# Reading a nanobody interface on a Methanolacinia LEA-2 domain, change by change

The target is a LEA-2 subgroup domain-containing protein from Methanolacinia, and the sequence shown may be only one of its domains.

Target sequence: MQESKEPSIEIASVGIGDIGIESTTLNVTLSVHNPMPIGGTLKSVKFSVFLLKENNESFLGDGEKDNVRIEGGGVTRAEIPVKLKNAAVISAAGGLIGGDLDIVVRGTAAVDLKIAAPEIPFEKKVKINGFLKG

The binder is a nanobody, a single antibody domain of 120 residues.

Starting binder sequence: QVQLVESGGGLVQPGGSLRLSCAASGFTISTKIMSWVRQAPGEGFEWVSSILPGGEIVDGDSAKGRFTTSRDDAKNTLYLQMSNLQPEDTGVYYCATLPFPFDRGGKISWGQGTQVTVSS

Co-folded model of the target and the binder:
Amino acid sequence: MQESKEPSIEIASVGIGDIGIESTTLNVTLSVHNPMPIGGTLKSVKFSVFLLKENNESFLGDGEKDNVRIEGGGVTRAEIPVKLKNAAVISAAGGLIGGDLDIVVRGTAAVDLKIAAPEIPFEKKVKINGFLKG
Amino acid sequence: QVQLVESGGGLVQPGGSLRLSCAASGFTISTKIMSWVRQAPGEGFEWVSSILPGGEIVDGDSAKGRFTTSRDDAKNTLYLQMSNLQPEDTGVYYCATLPFPFDRGGKISWGQGTQVTVSS
Repeated sequence: MQESKEPSIEIASVGIGDIGIESTTLNVTLSVHNPMPIGGTLKSVKFSVFLLKENNESFLGDGEKDNVRIEGGGVTRAEIPVKLKNAAVISAAGGLIGGDLDIVVRGTAAVDLKIAAPEIPFEKKVKINGFLKG
Repeated sequence: QVQLVESGGGLVQPGGSLRLSCAASGFTISTKIMSWVRQAPGEGFEWVSSILPGGEIVDGDSAKGRFTTSRDDAKNTLYLQMSNLQPEDTGVYYCATLPFPFDRGGKISWGQGTQVTVSS
């Protein structure tokens, strides 16, 4: 019996990058697990970042990356910066009053494994400490 | 020493107008995210509006096109022009400096507040 495993994509981490006057960078790190012995290509990754507040999602920004090489039989990590406008974060978070900021990263990756080219969705909710913790 | 002093509050009739001022010292307000925040009796804080260093203004639901935030950099002063005031706008209005988004080490500075009362 041939066991065929699909590649899997997980968000390994979301880090805080440069904090600027008008924008803040988040660094989204993806882990791509390729069960195939032959390497392939992460042709495209596209994702959106949303602020989650009281079950409502507000769009904060997009991230994308193309043509990342994937190792055979292993895990490849890719770090993708997302620039968020500070005004959008403030608007979505209700002026940054109150605790942690919950974000959702949601997207898809198109993977080319030579014998298959699946599109793999991924999503993760991440809590980031807020500004107005008393 | 950072200091924020609000003024301009008072008693007005419904439909009336007020202009709040926040005089800042110890820092340059154009380098910070400046915000108006209010607290109605017996309630938590509600964000009213913010102005970013570059001058972009972000309004909360309470402003709803009735309040205008502005900044006079030469006077180091933040303003809130309020119009068409209603009883639900009653509360203490605070001027605040807020950290930039995701800045875990940032500090919040508050003024003492100014009372706004809207009553017929």

Residues in both chains are numbered sequentially as shown, not by an antibody scheme. No laboratory measurements inform what follows: structures and binding outcomes alike are computed predictions, and whether any of these designs really binds is unknown.

The target's site is largely greasy. Strand residues Ile16, Thr24, Leu26, Leu84, Leu101 and Ile128 line a pocket, and a helix contributes Asn86, Ala87, Val89, Ile90 and Ser91. Loops frame them: Ile19 to Glu22 on one side, Gly94 to Gly98 on another, and Gly130 to Gly134 near the chain's end.

In the starting model, the binder's CDR3 supplies most of the contacts. Its Phe102 fills the strand pocket, Pro101 lies against target Asn86, Val89 and Leu96, and Phe100 touches target Ile19 and Ile21. CDR2 covers the helix through Leu52, Glu56 and Val58, while framework Trp47 reaches the helix and the glycine-rich loop.

## 1. Leu98 to Asn and Ile108 to Met

The flag on this pair of CDR3 changes is a possible affinity gain, by prediction, and both are carried into the parent sequence. Before the step, binder Leu98 and Ile108 both rest against target Leu132. Afterwards, the Asn98 side chain hydrogen-bonds to the backbone of target Gly95, while Met108 spans target Ile97, Phe131 and Leu132. A long, flexible methionine probably suits this greasy patch, but the two contributions cannot be separated.

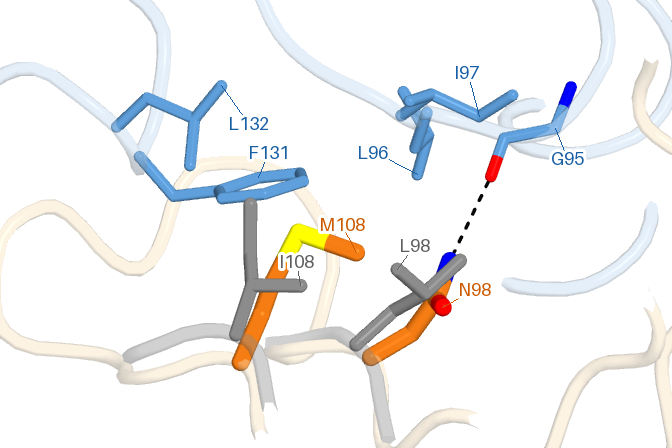
Leu98 to Asn and Ile108 to Met, with the old side chains in gray, the new ones in orange, and target residues Gly95, Leu96, Ile97, Phe131 and Leu132 in blue. Here and below, any dashes link polar atoms that lie close in one sampled model; the text follows the consensus of the predictions, so the two can differ.

## 2. Ser50 to Glu and Gly106 to Ser

Binding is predicted to deteriorate greatly versus the parent sequence, which stays as it is. In the parent, binder Ser50 in CDR2 only grazes target Ile90, and binder Gly106 in CDR3 comes just within reach of target Phe131. With both changes made, the model no longer settles on a trustworthy placement, so there are no new contacts to read. Glutamate is larger than serine and may lack room beside the helix; that is an inference, and the serine at 106 could equally be at fault.

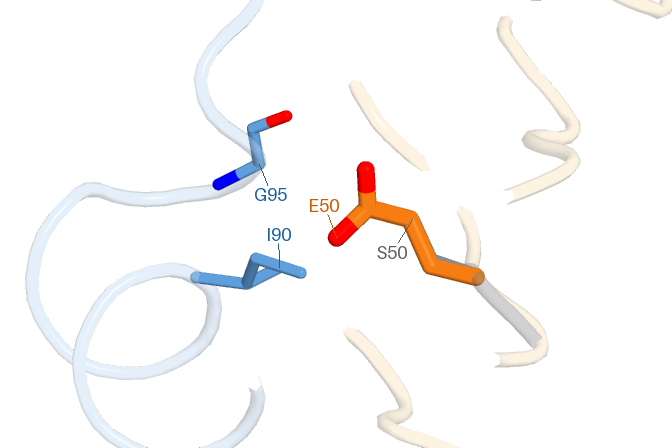
Ser50 to Glu near target Ile90 and Gly95, with the variant laid onto the earlier design's pose.

## 3. Gly54 to Asn and Asp103 to Arg

This variant is predicted to bind less strongly than the parent sequence, so neither change is kept. Binder Gly54, in CDR2, makes a backbone hydrogen bond to target Glu22. Asn54 still hydrogen-bonds to Glu22 and also lies against it. In CDR3, Arg103 stays on target Ile19, just as Asp103 does. The one listed loss is elsewhere, where binder Met108 leaves target Ile97. The contacts at the changed positions therefore do not explain the decline.

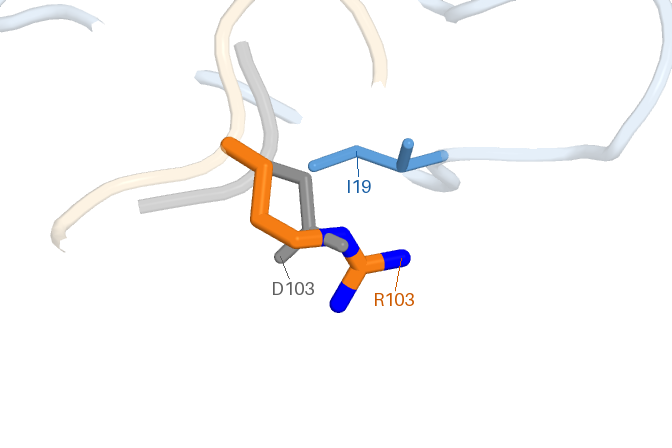
Asp103 to Arg beside target Ile19.

## 4. Pro101 to Tyr and Phe102 to Tyr

The flag here is a possible affinity loss, predicted to be large, and the parent sequence stands. Binder Phe102 occupies the pocket formed by target Ile16, Thr24, Leu26, Leu84, Val89, Leu101 and Ile128, whereas Tyr102 finds no lasting contact on the target. Binder Pro101 gives up Asn86, Val89 and Leu96, and its tyrosine replacement merely brushes Ile19. The whole pose shifts, and binder Phe100 moves from target Ile19 and Ile21 to Val89 and Leu96. Tyrosine's polar hydroxyl is probably unwelcome in so greasy a pocket, though the pair is tested only together.

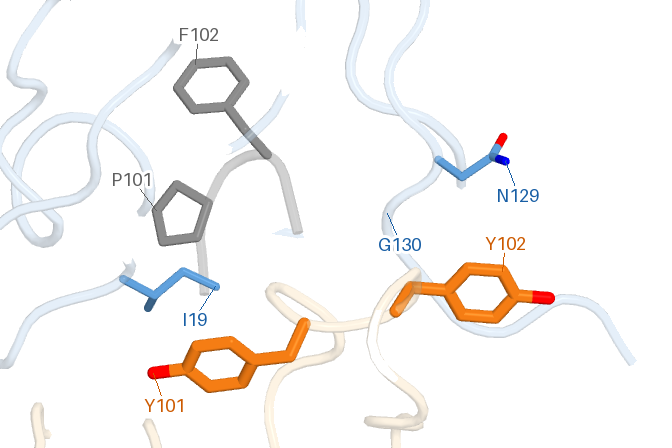
Phe102 to Tyr and Pro101 to Tyr near target Ile19, Asn129 and Gly130, with the old binder laid onto the new pose.

## 5. Pro99 to Trp and Phe102 to Tyr

Binding is expected to fall far below that of the parent sequence, and both changes are dropped. Binder Pro99 normally sits on target Phe131, but Trp99 holds no stable target contact. Tyr102 again leaves the strand pocket, this time resting on target Ile21. The pose moves, costing binder Pro101 its contacts with Val89 and Leu96 and binder Phe100 its contact with Ile21. Tyrosine at 102 has now appeared in two poor pairs, which fits a pocket that disfavors the added hydroxyl without proving it.

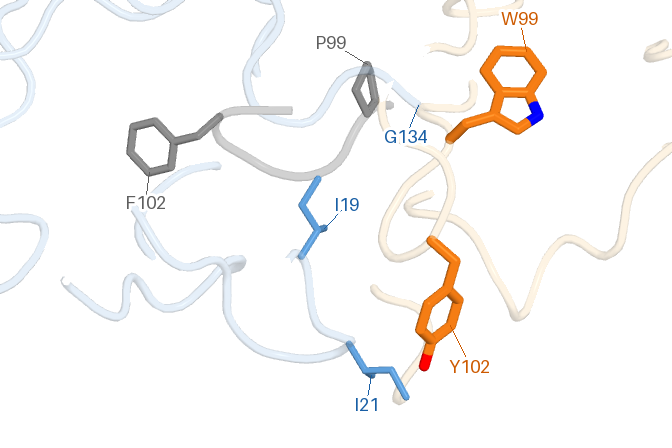
Phe102 to Tyr and Pro99 to Trp near target Ile19, Ile21 and Gly134, with the old binder laid onto the new pose.

## 6. Val58 to Trp and Phe100 to Leu

The variant is modelled as binding much less strongly than the parent sequence, which remains in place. Binder Val58, in CDR2, nestles against target Ala87, Ile90 and Ser91, and binder Phe100 covers target Ile19 and Ile21. With the pair changed, the predicted placement is too uncertain to assign contacts. Tryptophan is much bulkier than valine and may simply not fit against the helix, but leucine at 100 is not ruled out as a cause.

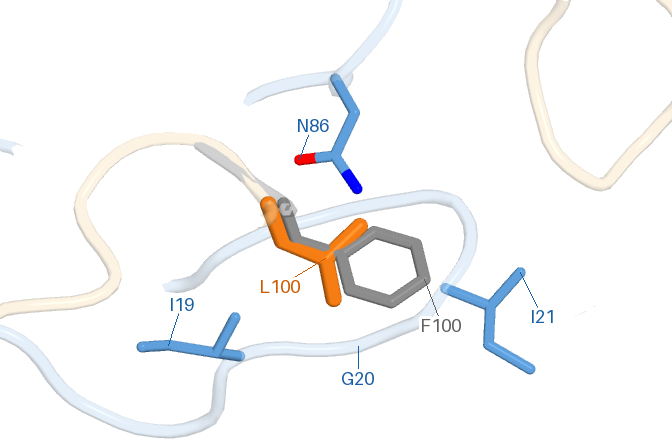
Phe100 to Leu near target Ile19, Gly20, Ile21 and Asn86.

## 7. Pro101 to Phe and Gly106 to Leu

The flag on this pair is a possible affinity loss, again a large one by prediction, and the parent sequence is unchanged. Phe101 trades the binder proline's contacts with target Asn86, Val89 and Leu96 for one with target Leu101. Leu106 gains no firm hold. As the pose shifts, the Asn98 side chain loses its hydrogen bond to the backbone of target Gly95, and binder Phe100 swaps Ile19 and Ile21 for Ile90. Phenylalanine is probably too large for proline's place, although Leu106 may share the blame.

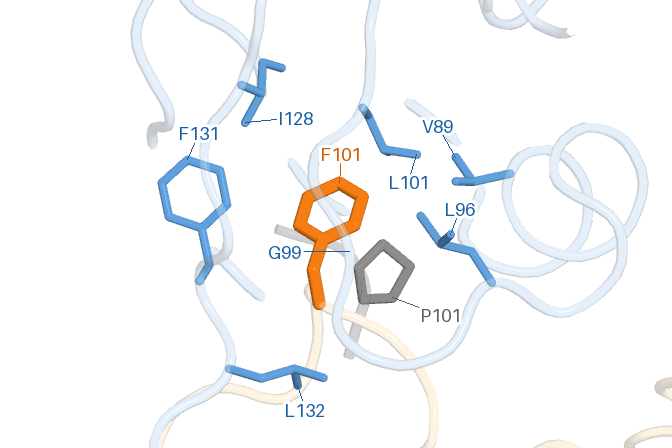
Pro101 to Phe among target Val89, Leu96, Gly99, Leu101, Ile128, Phe131 and Leu132.

## 8. Val58 to Thr and Phe100 to Trp

Predicted binding deteriorates versus the parent sequence, and neither change is adopted. Thr58 keeps target Ala87 and Ile90 but loses Ser91, which binder Trp47 picks up instead. Trp100 stays on target Ile19 and Ile21, as Phe100 does. With so much preserved, the contacts offer only a hint: threonine is more polar than valine and may be a poorer partner for Ala87 and Ile90.

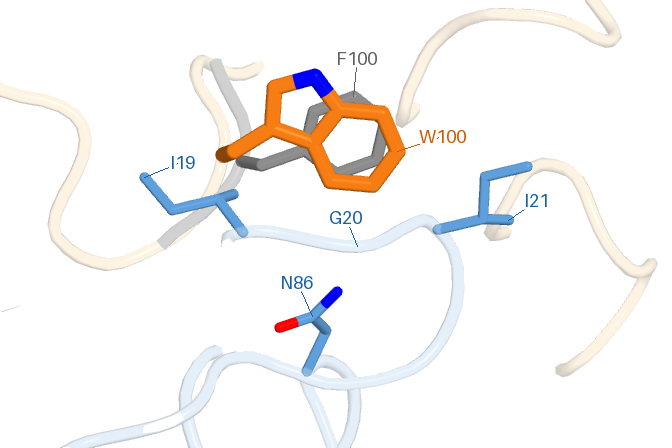
Phe100 to Trp near target Ile19, Gly20, Ile21 and Asn86.

## 9. Ser50 to Lys and Leu52 to Ile

By prediction, this variant binds far less strongly than the parent sequence, which is retained. Binder Leu52 lies on target Asn86, Ala87 and Ile90, next to the lightly touching Ser50. Once both are altered, the model offers no reliable pose. Isoleucine is as greasy as leucine, so the longer, charged Lys50 is the easier suspect, but the pair does not settle it.

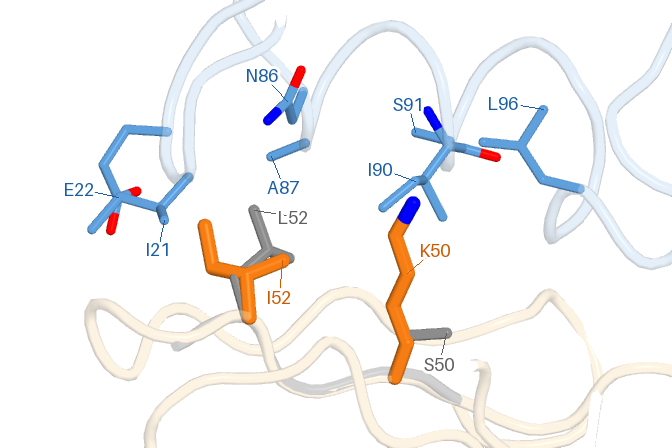
Leu52 to Ile and Ser50 to Lys near target Ile21, Glu22, Asn86, Ala87, Ile90, Ser91 and Leu96, with the variant laid onto the earlier design's pose.

## 10. Pro101 to Leu and Asp103 to Leu

The flag reads possible affinity loss, with a large drop predicted, so the parent sequence carries on. Leu101 in the binder preserves contact with target Val89 and Leu96 but gives up Asn86. Leu103 skims target Ile19, Asn129 and Phe131, where Asp103 had a proper contact with Ile19. Binder Phe100 also loses Ile21, and Met108 loses Ile97, which binder Trp110 now meets. These modest rearrangements do not fully account for so large a decline.

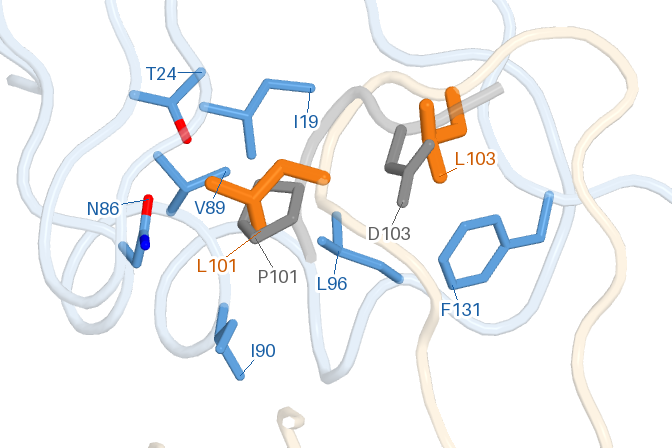
Pro101 to Leu and Asp103 to Leu near target Ile19, Thr24, Asn86, Val89, Ile90, Leu96 and Phe131.

## 11. Phe100 to Pro and Arg104 to Gln

Predicted binding improves over the parent sequence, and both changes are carried forward. Pro100 keeps target Ile19 but gives up Ile21. Arg104 rests on target Ile16; Gln104 does too, while also lying against Asn129 and hydrogen-bonding through its side chain to that residue's backbone. Elsewhere, binder Gly106 gains a backbone-to-backbone hydrogen bond with target Leu132, Trp110 reaches Ile97, and Leu52 exchanges Ile90 for Glu22. Asn98 loses its bond to the Gly95 backbone. The new polar contacts plausibly outweigh the losses, but the pair shares the credit.

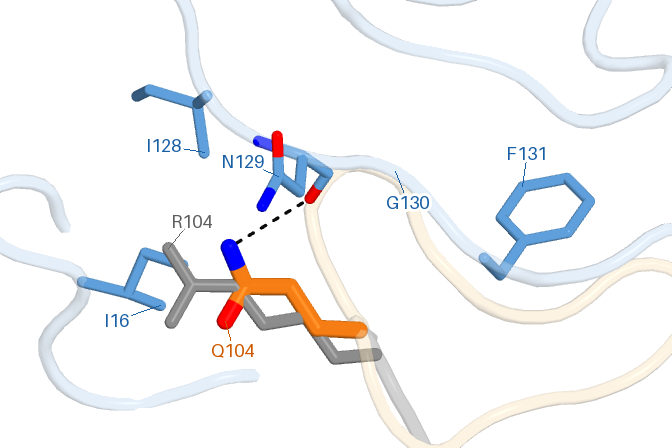
Arg104 to Gln near target Ile16, Ile128, Asn129, Gly130 and Phe131.

## 12. Gly54 to Met and Pro99 to Val

This variant is computed to bind much less strongly than the parent sequence, which now includes Pro100 and Gln104 and stays that way. Met54 retains the backbone hydrogen bond to target Glu22 and adds side-chain contact with it. Val99 moves from target Phe131 to Ile97. The pose shifts: binder Trp47 loses Ile97, Glu56 loses Ala87, and Pro100 leaves Ile19 for Phe131. Valine lacks proline's stiff ring, which may help hold this loop in shape.

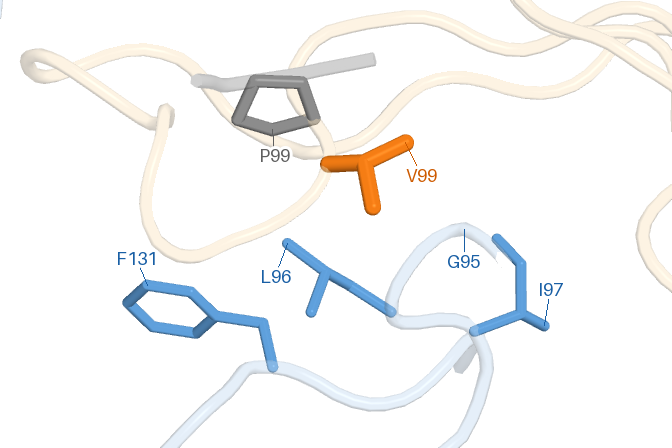
Pro99 to Val near target Gly95, Leu96, Ile97 and Phe131.

## 13. Ser50 to Trp and Pro100 to Tyr

The flag is a possible affinity loss, predicted to be severe, and the parent sequence is kept. Ser50 of the binder still only skirts target Ile90, and Pro100 rests on target Ile19. After the changes, no dependable pose emerges. Tryptophan, like the glutamate and lysine tried earlier at 50, is far larger than serine, so crowding is a reasonable inference; Tyr100 remains a second candidate.

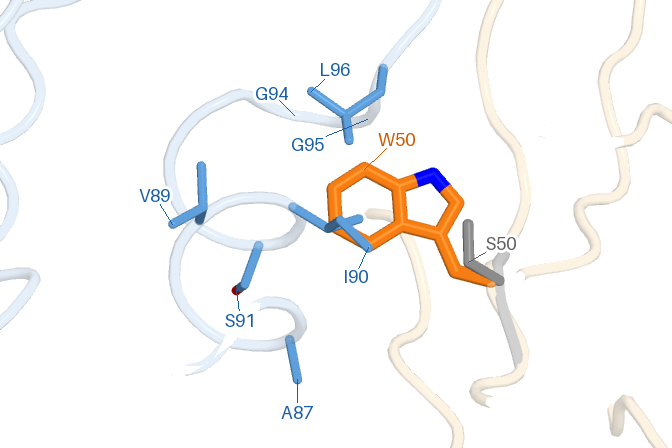
Ser50 to Trp near target Ala87, Val89, Ile90, Ser91, Gly94, Gly95 and Leu96, with the variant laid onto the earlier design's pose.

## 14. Phe102 to Gly and Met108 to Ile

Binding is predicted to worsen drastically versus the parent sequence, so both residues stay as they were. Binder Phe102 now touches target Ile103 as well as the rest of the strand pocket. Met108 contacts target Ile97 and Phe131 and shares a backbone-to-backbone hydrogen bond with Leu132. With the pair replaced, the model loses confidence in where the binder sits. Glycine has no side chain to fill the pocket, which is the likeliest reason, though Ile108 is not cleared.

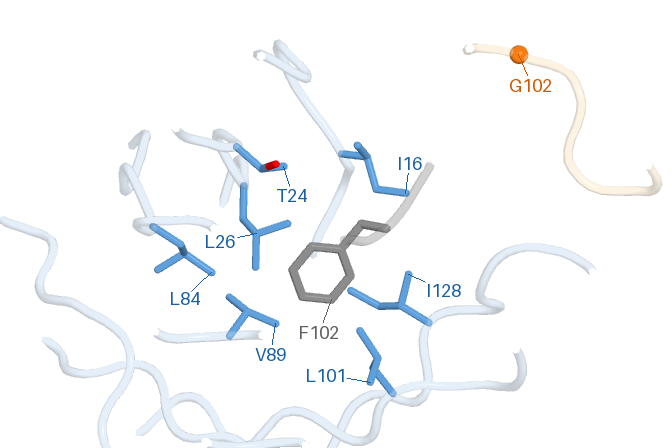
Phe102 to Gly in the pocket of target Ile16, Thr24, Leu26, Leu84, Val89, Leu101 and Ile128, with the variant laid onto the earlier design's pose.

## 15. Leu52 to Ser and Phe102 to Leu

The variant is expected to bind far less strongly than the parent sequence, and neither change survives. Binder Leu52 covers target Glu22, Asn86 and Ala87, while Phe102 fills its pocket. Their replacements leave no pose worth interpreting. Leucine is greasy but smaller than phenylalanine and not aromatic, so it may underfill the pocket; the small, polar Ser52 could also contribute.

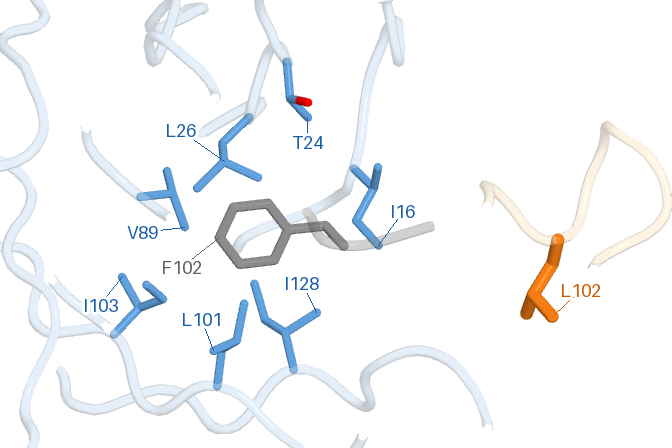
Phe102 to Leu near target Ile16, Thr24, Leu26, Val89, Leu101, Ile103 and Ile128, with the variant laid onto the earlier design's pose.

## 16. Leu52 to Ala and Pro100 to Phe

The flag on this pair is a possible affinity loss, and a large one in the prediction; the parent sequence holds. Phe100 restores the residue found there before Pro100, while Ala52 trims the side chain that covers target Glu22, Asn86 and Ala87. Again the binder has no well-defined placement. Since Phe100 sat in an earlier workable design, the shortened residue 52 is the likelier culprit, but this remains an inference.

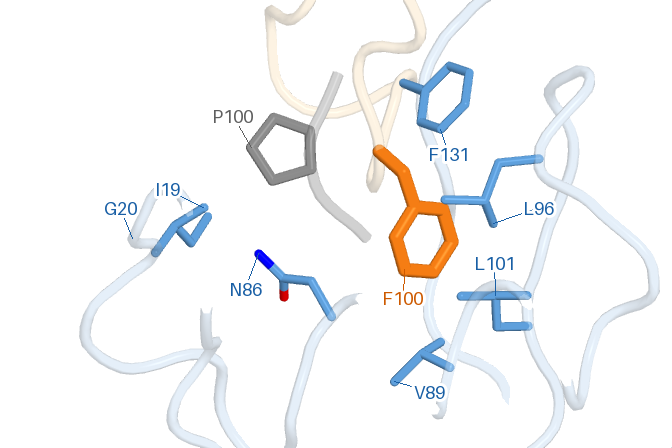
Pro100 to Phe near target Ile19, Gly20, Asn86, Val89, Leu96, Leu101 and Phe131, with the variant laid onto the earlier design's pose.

## 17. Pro99 to Ser and Gly106 to Met

Predicted binding deteriorates sharply versus the parent sequence, and both changes are set aside. Ser99 makes only passing contact with target Leu96 and Phe131, where Pro99 has a solid hold on Phe131. Met106 loses the backbone-to-backbone hydrogen bond with target Leu132. Binder Phe102 also drops Ile103, Gln104 drops Ile16, and Met108 drops Phe131. Serine is small and polar, a likely poor substitute for proline against an aromatic ring, although Met106 may do harm too.

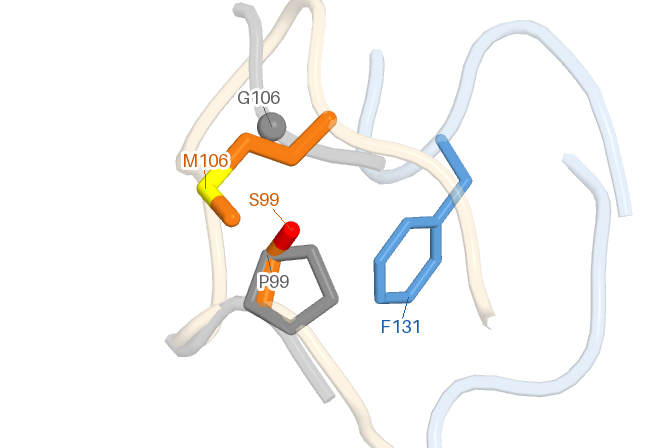
Pro99 to Ser and Gly106 to Met near target Phe131.

## What this target wants from a binder

The best design overall is the parent sequence reached in step 11, which differs from the start by Asn98, Pro100, Gln104 and Met108. It is predicted to bind better than the starting design.

Final binder sequence: QVQLVESGGGLVQPGGSLRLSCAASGFTISTKIMSWVRQAPGEGFEWVSSILPGGEIVDGDSAKGRFTTSRDDAKNTLYLQMSNLQPEDTGVYYCATNPPPFDQGGKMSWGQGTQVTVSS

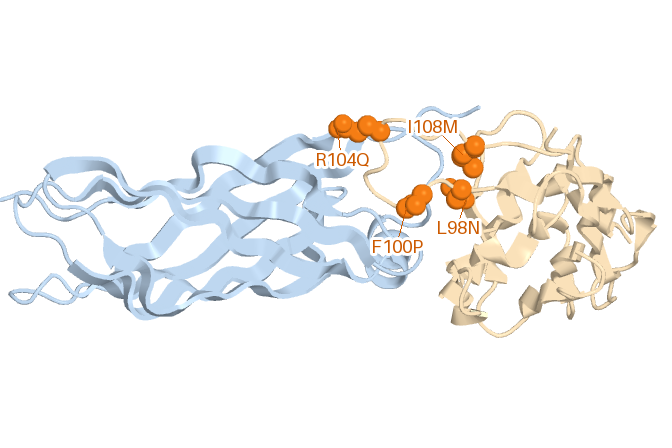
The whole final complex, with the target in pale blue, the binder in pale orange, and the side chains that differ from the start as orange spheres.

The predictions favor a large, greasy aromatic at binder position 102, buried in the target's strand pocket. Tyrosine, glycine and leucine there all accompany large predicted losses, though always with a second change. Prolines at 99 and 101 also look worth keeping: every replacement tried, whether bulky, greasy or polar, sits in a losing pair.

Over the target's helix, the predictions favor leucine at 52 and valine at 58, and a small residue at 50, where glutamate, lysine and tryptophan all coincide with lost poses. Gly106 is best left alone, since serine, leucine and methionine each appear in poor variants. Gly54 and Asp103 also fare best unchanged, but the contacts give no clear reason.

At the edges, polar side chains that reach the target's backbone seem useful: Gln104 at Asn129 and, in the final model, Asn98 at Leu96. Met108 suits the greasy patch around Ile97 and Phe131, and Pro100 is compatible with Ile19. Because these four arrived in pairs, their individual worth is unproven. What to avoid, on these predictions, is bulk beside the helix, polarity or underfilling in the strand pocket, and casual replacement of the CDR3 prolines.